User: Which surface of the target does this nanobody cover? The target is a recombinase domain-containing protein from Rhodobacter.

Target: MDSPLRIIGFYWTLPVPWRGFTRLPGGIDEAAAASRSIRYQRERVWRWAKDEGGQVVAEEAFLETRADRGTSAILPEVERLLAKAEAMGATLAVVNFAESFHWRPHASLWGRLQAAPRVMALDPVPVLIDGQIFDPVTHFRAWGEMAAAHTALKPKAKAEMAARIRRMKDTGASYAEIAKALNAEGVTTPGGKPWRADNLRKLLAAL

Starting nanobody: EVQLVESGGGLVQAGGSLRLSCVASGITSSSYAMAWYRQPPGNERDWVATILRRSTKYADSVKGRFTVSRDNAKNTLYLQMNSLEPEDTATYYCWDLQRSIWGQGTLVTVSS

Structure prediction before any mutation:
């Protein structure tokens, strides 16, 4: 019988020098504890791996050299990991944050990985972490997101909300958990009402 | 020994369609990680598409025109190629990512 799909998870984040985050612990568990961004990427990759019937066989984290953008400093590590993936017959799984466009895309990273056959770019969908839904797009837009989401009464905004809810459901969250997370963020239905498991289910069923 | 055999190549007019097949022999269960590559005449081999158990990925040059799929019951990988252009002319290879095994290739020629 063939082995399950072997997966290498690769995570990266920016330093936060004004909060003293300028080094990354060497162990992946400690790195994930030190960075919500790395913790999110790990959870995203592990859940995707489970859905693929794969096994995460290695994990690596990288801390960028600048606080404001991705740089070419990541490339030597990327080349090492691609060589490791080839040697192991593994897939390299990397979350692509390009959908958070107000964040600079990591041009050096994705310039190398975009066409690499062993690389799977994962959309930054919400995941359940410690009993709470973490949505990286919403998280990074927290300052303006509540106002924009509160005024989303248009049909286009409804379709976007349904897509967000479906992504959360795809992470294994129950409708009740999704409703609690959205309400805690102040995100309302298009009609300005709190979410409930029933109206989430009805919204997705109407599409 | 596992062997990969491509078929379905041929001559087609620009705008046409072809479906390539890659049959795995000598195996009783499917590999989950497979890919298509192509080698244009006089050029290096280019990646085209990857398929895992559930995920797919496409090179930008073929996205929206090509579809990779699999029939696990037949141990067969497919590449559906639509809206073919002369630049798609190449020998197409399937590749088992997990075992690093190449097929023999099948030639696709797209005429203007």
């Amino acid at each position: 019988m063939d082995s399950p799909l072997r997966i290498i998870g690769f995570y990266w984040t920016l330093p936060v020098p004004w909060r003293g985050f300028t080094r990354l612990p060497g162990g992946i568990d400690e790195a994930a504890a030190a960075s919500r961004s790395i913790r999110y990427q790990r959870e995203r990759v592990w859940r995707w791996a489970k859905d693929e019937g794969g096994q995460v066989v290695a994990e690596e984290a990288f801390l960028e050299t600048r606080a404001d953008r991705g740089t070419s400093a990541i490339l030597p590590e990327v080349e090492r990991l691609l060589a490791k993936a080839e040697a192991m017959g593994a897939t390299l799984a990397v979350v692509n944050f390009a959908e958070s466009f107000h964040w600079r895309p990591h041009a050096s990273l994705w310039g190398r990985l975009q066409a690499a056959p062993r690389v799977m770019a994962l959309d930054p969908v919400p995941v359940l972490i410690d009993g709470q839904i973490f949505d990286p797009v919403t998280h990074f837009r927290a300052w303006g997101e509540m106002a924009a989401a509160h005024t989303a009464l248009k049909p286009k905004a409804k379709a976007e909300m349904a897509a967000r809810i479906r992504r959360m459901k795809d992470t294994g969250a129950s409708y009740a958990e999704i409703a609690k997370a959205l309400n805690a963020e102040g995100v309302t239905t298009p009609g300005g009402k709190p979410w409930r498991a029933d109206n989430l289910r009805k919204l997705l069923a109407a599409l | 020994e596992v062997q990969l055999v491509e078929s379905g190549g041929g001559l087609v007019q620009a705008g046409g369609s072809l479906r390539l097949s890659c049959v795995a022999s000598g195996i009783t269960s499917s590999s989950y990680a497979m890919a298509w590559y192509r080698q244009p005449p006089g050029n290096e081999r280019d990646w085209v598409a990857t398929i895992l158990r559930r995920s797919t990925k496409y090179a930008d040059s073929v996205k929206g025109r090509f579809t990779v799929s699999r029939d696990n019951a037949k141990n067969t990988l497919y590449l559906q190629m639509n809206s073919l252009e002369p630049e798609d002319t190449a020998t197409y290879y399937c590749w088992d990512l997990q075992r690093s095994i190449w097929g023999q290739g099948t030639l696709v020629t797209v005429s203007s």

Model: It covers the target's N-terminus, a helix carrying W48, D51 and E52, and the stretch from L113 to M120. Numbering is sequential along each chain, with no antibody scheme. All structures and binding effects here come from prediction, not laboratory measurement.

User: The binder's R54, in CDR2, lies against target D51 and E52 and hydrogen-bonds to both. How does R to S at position 54 affect recognition?

Model: Predicted recognition suffers badly, and no reliable binding pose emerges. Serine probably lacks the reach and positive charge that suit this acidic patch.

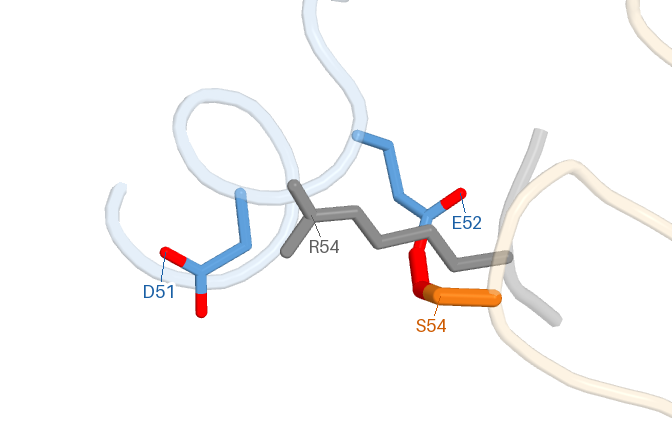
R to S at binder position 54 beside target D51 and E52, with the old side chain gray, the new one orange and target residues blue. Each close-up shows one of several predicted models, with close polar atoms joined by dashes; only those that persist from model to model count as bonds in the text.

User: The binder's A33 in CDR1 grazes target L5, and S100 in CDR3 grazes R118. With A to V at position 33 and S to V at position 100, is less affinity retained?

Model: Yes, far less is predicted. The design has no dependable pose, and neither mutation can be blamed separately.

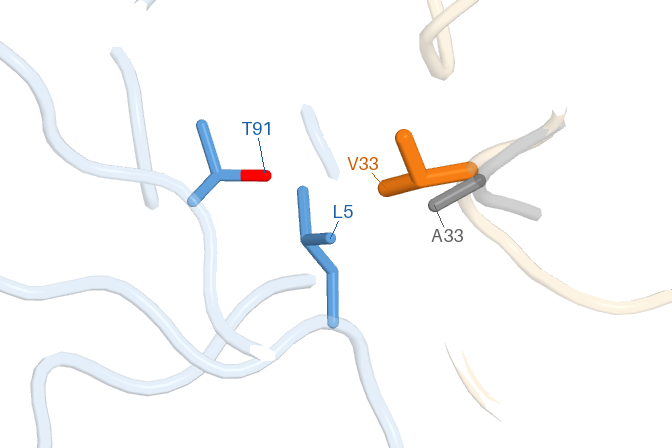
A to V at position 33, overlaid on the earlier pose near target L5 and T91.

User: The binder's S31, in CDR1, just brushes target D2. Is S to N at position 31 likely to make it stickier?

Model: Yes, it is predicted to be stickier, and this becomes the current lead. N31 makes no lasting target contact, but binder S29 now packs against D2 and hydrogen-bonds to it, while R54 loses its bond to D51's backbone. The benefit may come indirectly, through the loop's shape.

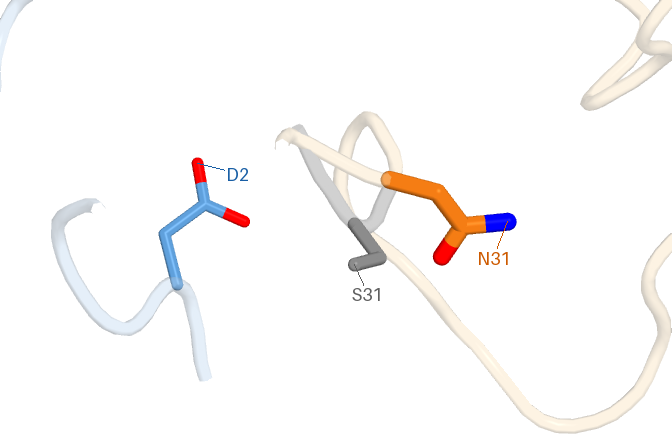
S to N at position 31, near target D2.

User: Is S to K at position 100, where the binder's serine only skims target R118, likely to be harmful?

Model: No, it is predicted to help, and the current lead now carries N31 and K100. The lysine hydrogen-bonds to the backbone of target E86 and A87, and binder Q98 gains a bond to P4's backbone. A long, positive side chain plausibly suits the carbonyls at that helix end.

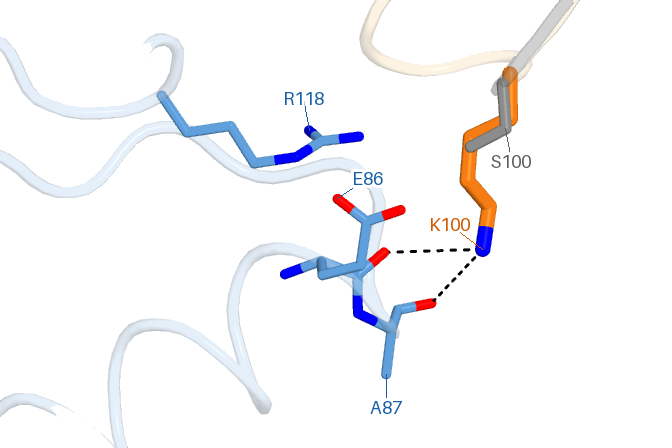
S to K at position 100, with target E86, A87 and R118.

User: The binder's I27, in CDR1, has no stable contact, while R54 touches target E52 and again bonds to D51's backbone. If I introduce I to F at position 27 and R to W at position 54, does binding go down?

Model: Yes, predicted binding drops steeply, leaving no trustworthy pose. Losing the charge at 54 may contribute, but the two effects cannot be separated.

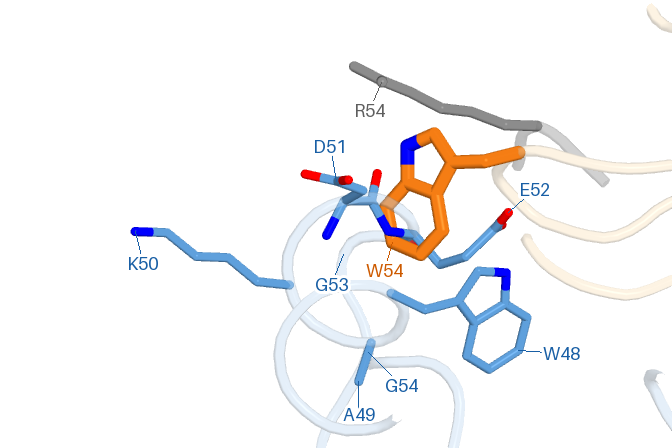
R to W at position 54, overlaid on the earlier pose near target W48, D51 and E52.

User: In the current lead, the binder's W95 in CDR3 only lightly touches target R118. What does W to P at position 95 do to recognition?

Model: Modelled recognition is much poorer, with no settled pose. So faint a contact hardly explains that. Proline, which lacks a backbone NH, may distort the base of CDR3.

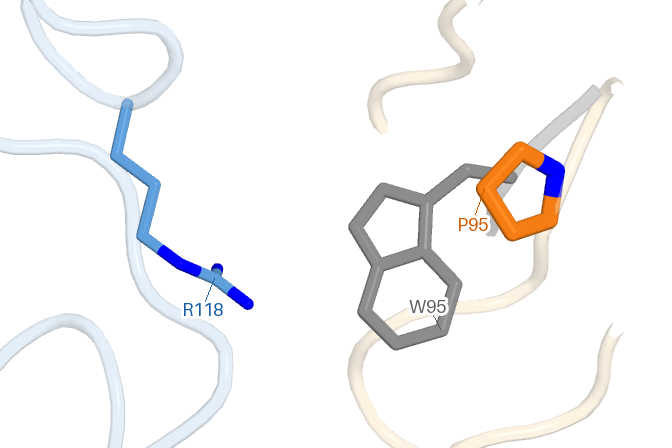
W to P at position 95, overlaid on the earlier pose beside target R118.

User: Does R to T at position 54, replacing the binder's arginine beside target D51 and E52, leave less affinity than the current lead has?

Model: Yes, much less is expected. Threonine bonds to E52 through both backbone and side chain, but the D51 bond and the packing on E52 disappear. A neutral hydrogen bond seems a poor substitute for a long, positive side chain.

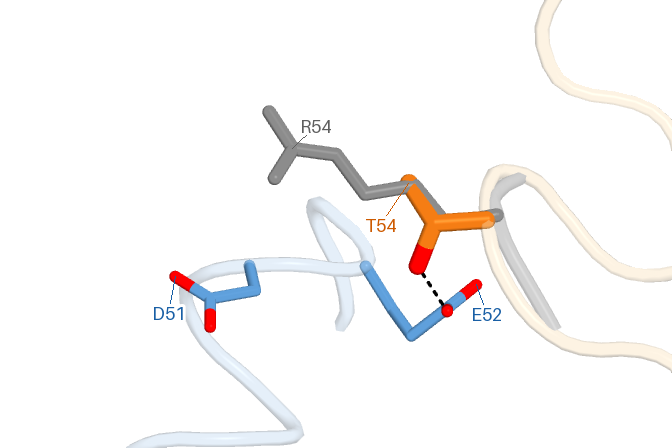
R to T at position 54, beside target D51 and E52.

User: The binder's L52, in CDR2, nestles against target L5, W48 and M120. Would L to Y at position 52 make it stickier?

Model: No, it is predicted to be far less sticky, and no convincing pose forms. This hydrophobic pocket probably fits leucine but cannot take a larger ring with a polar tip.

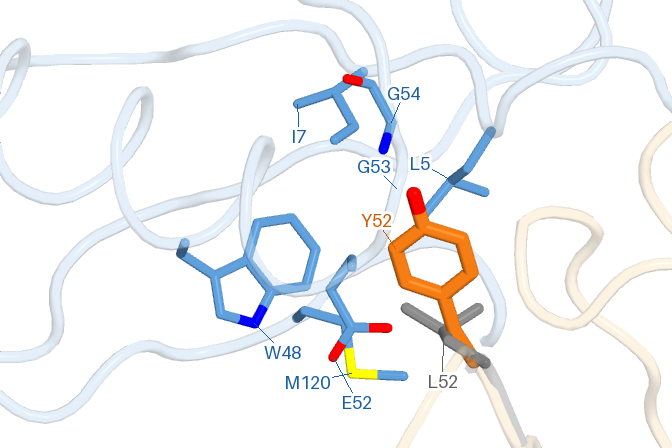
L to Y at position 52, overlaid on the earlier pose among target L5, W48, E52 and M120.

User: The binder's K57, in CDR2, bonds to the backbone of target L113, Q114, A116 and V119 and rests on M120. Is K to W at position 57 harmful?

Model: Yes, the prediction is severe harm, without a reliable pose. Lysine's slender chain can deliver a charged tip to clustered carbonyls, which bulky tryptophan presumably cannot imitate.

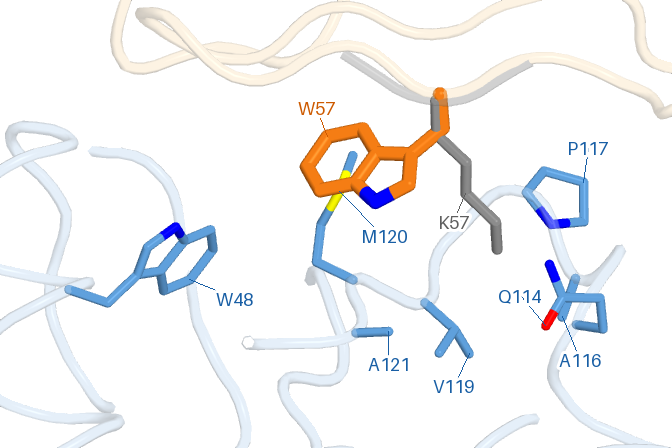
K to W at position 57, overlaid on the earlier pose near target Q114, A116, V119 and M120.

User: The binder's R53, in CDR2, lies against target E52 and bonds to it through its own backbone. With R to Y at position 53, does binding fall?

Model: Yes, computed binding falls sharply and the pose becomes uncertain. Tyrosine could in principle keep a backbone bond, so lost charge or the ring's shape is the likelier cause.

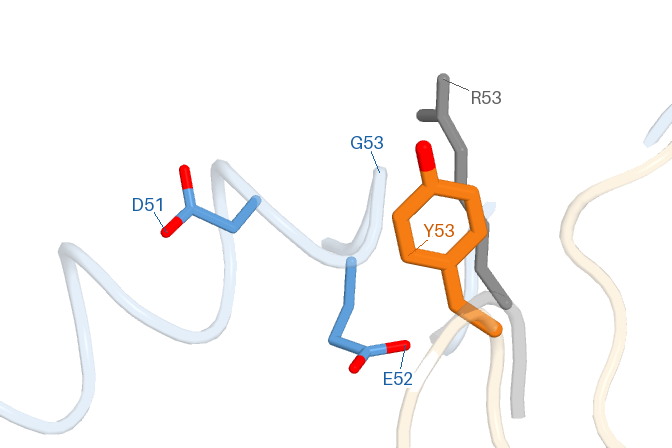
R to Y at position 53, overlaid on the earlier pose near target D51, E52 and G53.

User: The binder's L97, in CDR3, packs against target R118 and makes a backbone bond to it. How does L to I at position 97 affect recognition?

Model: Predicted recognition suffers greatly. Isoleucine only grazes G89 and R118, and the hydrogen bond is gone. Branching next to the backbone may prevent the fit that leucine allows.

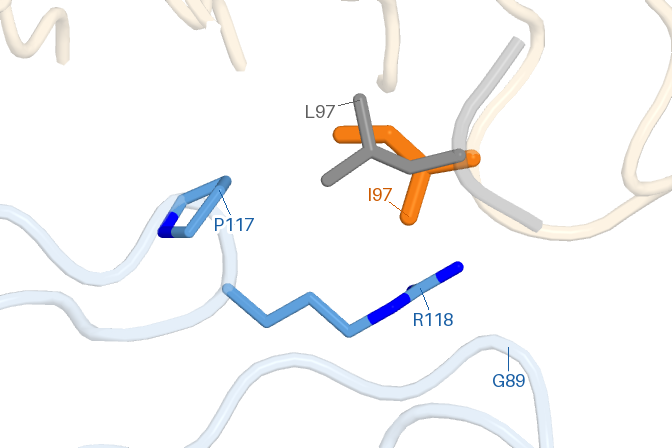
L to I at position 97, with target G89, P117 and R118.

User: The binder's K100 bonds to the backbone of target E86 and A87. Does K to H at position 100 retain less affinity?

Model: Yes, far less in the model. Histidine instead touches G89 and bonds to its backbone, while binder T28 and Q98 gain bonds to target D2 and S3. These apparently cannot compensate for a shorter, mostly neutral side chain giving up the helix end.

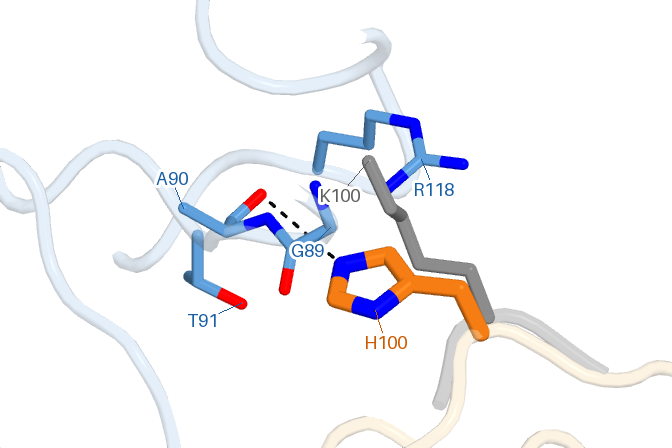
K to H at position 100 near target G89 and R118, with the earlier binder overlaid on the new pose.

User: The binder's R54 contacts target D51 and E52, and L97 contacts R118. Would R to L at position 54 with L to F at position 97 be stickier?

Model: No, the pair is predicted to be much less sticky, with no credible pose. Lost charge at 54 or added bulk at 97 could each be responsible.

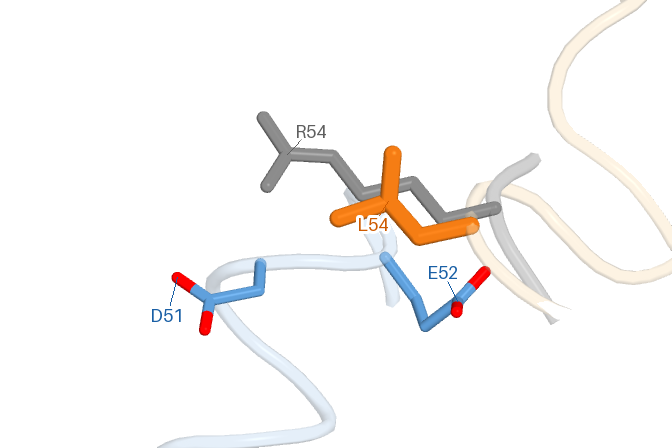
R to L at position 54, overlaid on the earlier pose beside target D51 and E52.

User: The binder's S55, in CDR2, hydrogen-bonds to target W48 and E52, and its backbone also bonds to E52. Is S to A at position 55 harmful?

Model: Yes, it is predicted to be very harmful, and no firm pose remains. Alanine removes only the hydroxyl, suggesting that this group's bonds help anchor the loop.

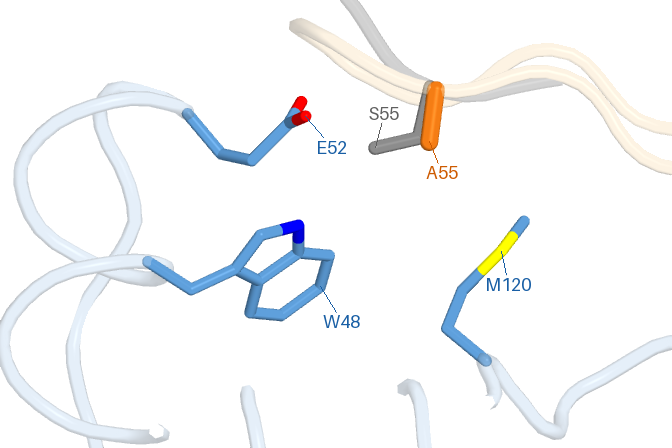
S to A at position 55, overlaid on the earlier pose with target W48, E52 and M120.

User: The binder's T28, in CDR1, brushes target M1 and D2, and R54 bonds to D51 and E52. If I introduce T to N at position 28 and R to K at position 54, does binding go down?

Model: No, predicted binding goes up, and both mutations join the current lead. N28 still only brushes M1 and D2, K54 keeps just the backbone bond to E52, and binder S55 now packs against M120. These contacts do not clearly explain the gain, and neither mutation can claim it alone. Lysine does preserve the positive charge, which may be why it is tolerated.

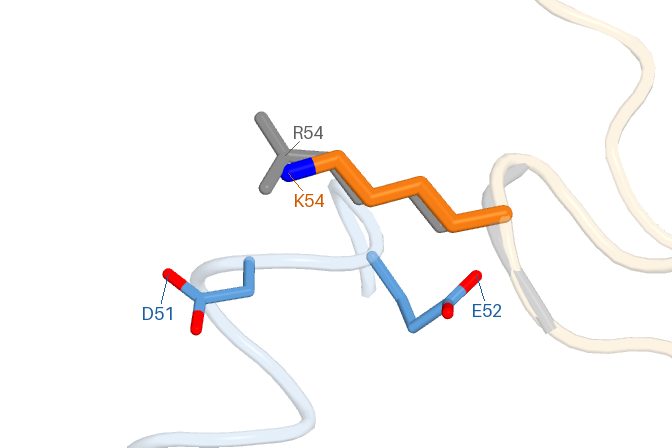
R to K at position 54, beside target D51 and E52.

User: The binder's K54 has that backbone bond to target E52. Its Q98, in CDR3, bonds to the backbone of P4 and R6 and lies against L5 and R6. What do K to S at position 54 and Q to N at position 98 do to recognition?

Model: Modelled recognition worsens greatly, with no dependable pose. Serine at 54 was already damaging alone, so the shorter amide at 98 cannot be judged separately.

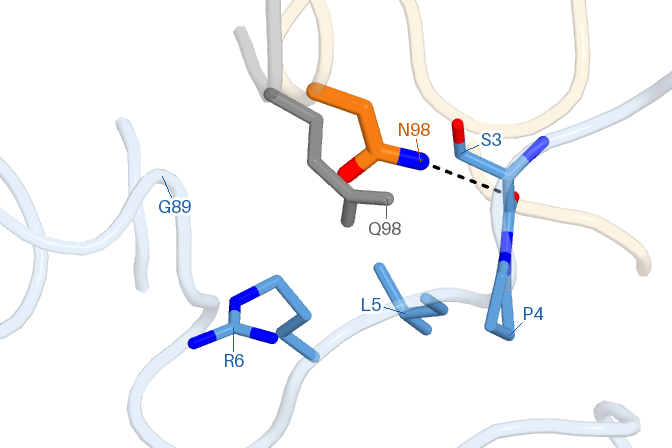
Q to N at position 98, near target P4, L5 and R6.

User: Which design is best overall, and what does this target want from a binder?

Model: The best carries N28, N31, K54 and K100, and is predicted to bind far better than the start, with a confidently modelled interface.

Final nanobody: EVQLVESGGGLVQAGGSLRLSCVASGINSSNYAMAWYRQPPGNERDWVATILRKSTKYADSVKGRFTVSRDNAKNTLYLQMNSLEPEDTATYYCWDLQRKIWGQGTLVTVSS

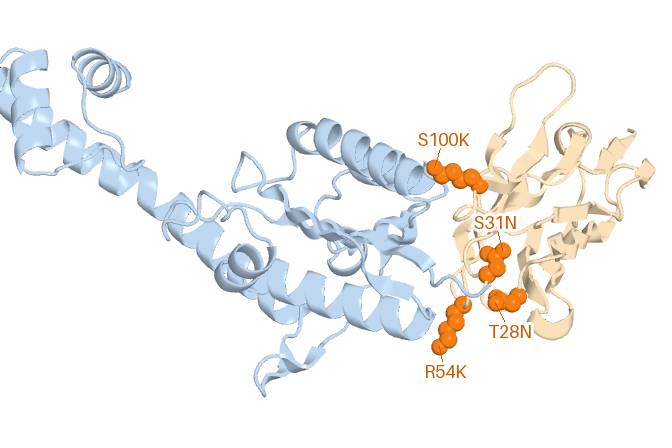
The final complex, with the target pale blue, the binder pale orange and the mutated side chains as orange spheres.

The predictions favor a CDR2 with leucine at 52 in the target's L5, W48 and M120 pocket, arginine at 53 and lysine or arginine at 54 by the acidic D51 and E52, and serine at 55 bonding to W48 and E52. They favor lysines at 57 and 100 to reach the target's backbone around L113 to V119 and at E86 and A87, leucine at 97 against R118, and asparagine at 31, probably for an indirect effect.

The binder's Y37, W47, T50, Y58, D60 and Q98 also contact the target, though none is tested alone. The predictions argue against neutral residues at 54, aromatic replacements at 52, 53, 57 or 100, losing the hydroxyl at 55, proline at 95 and isoleucine at 97.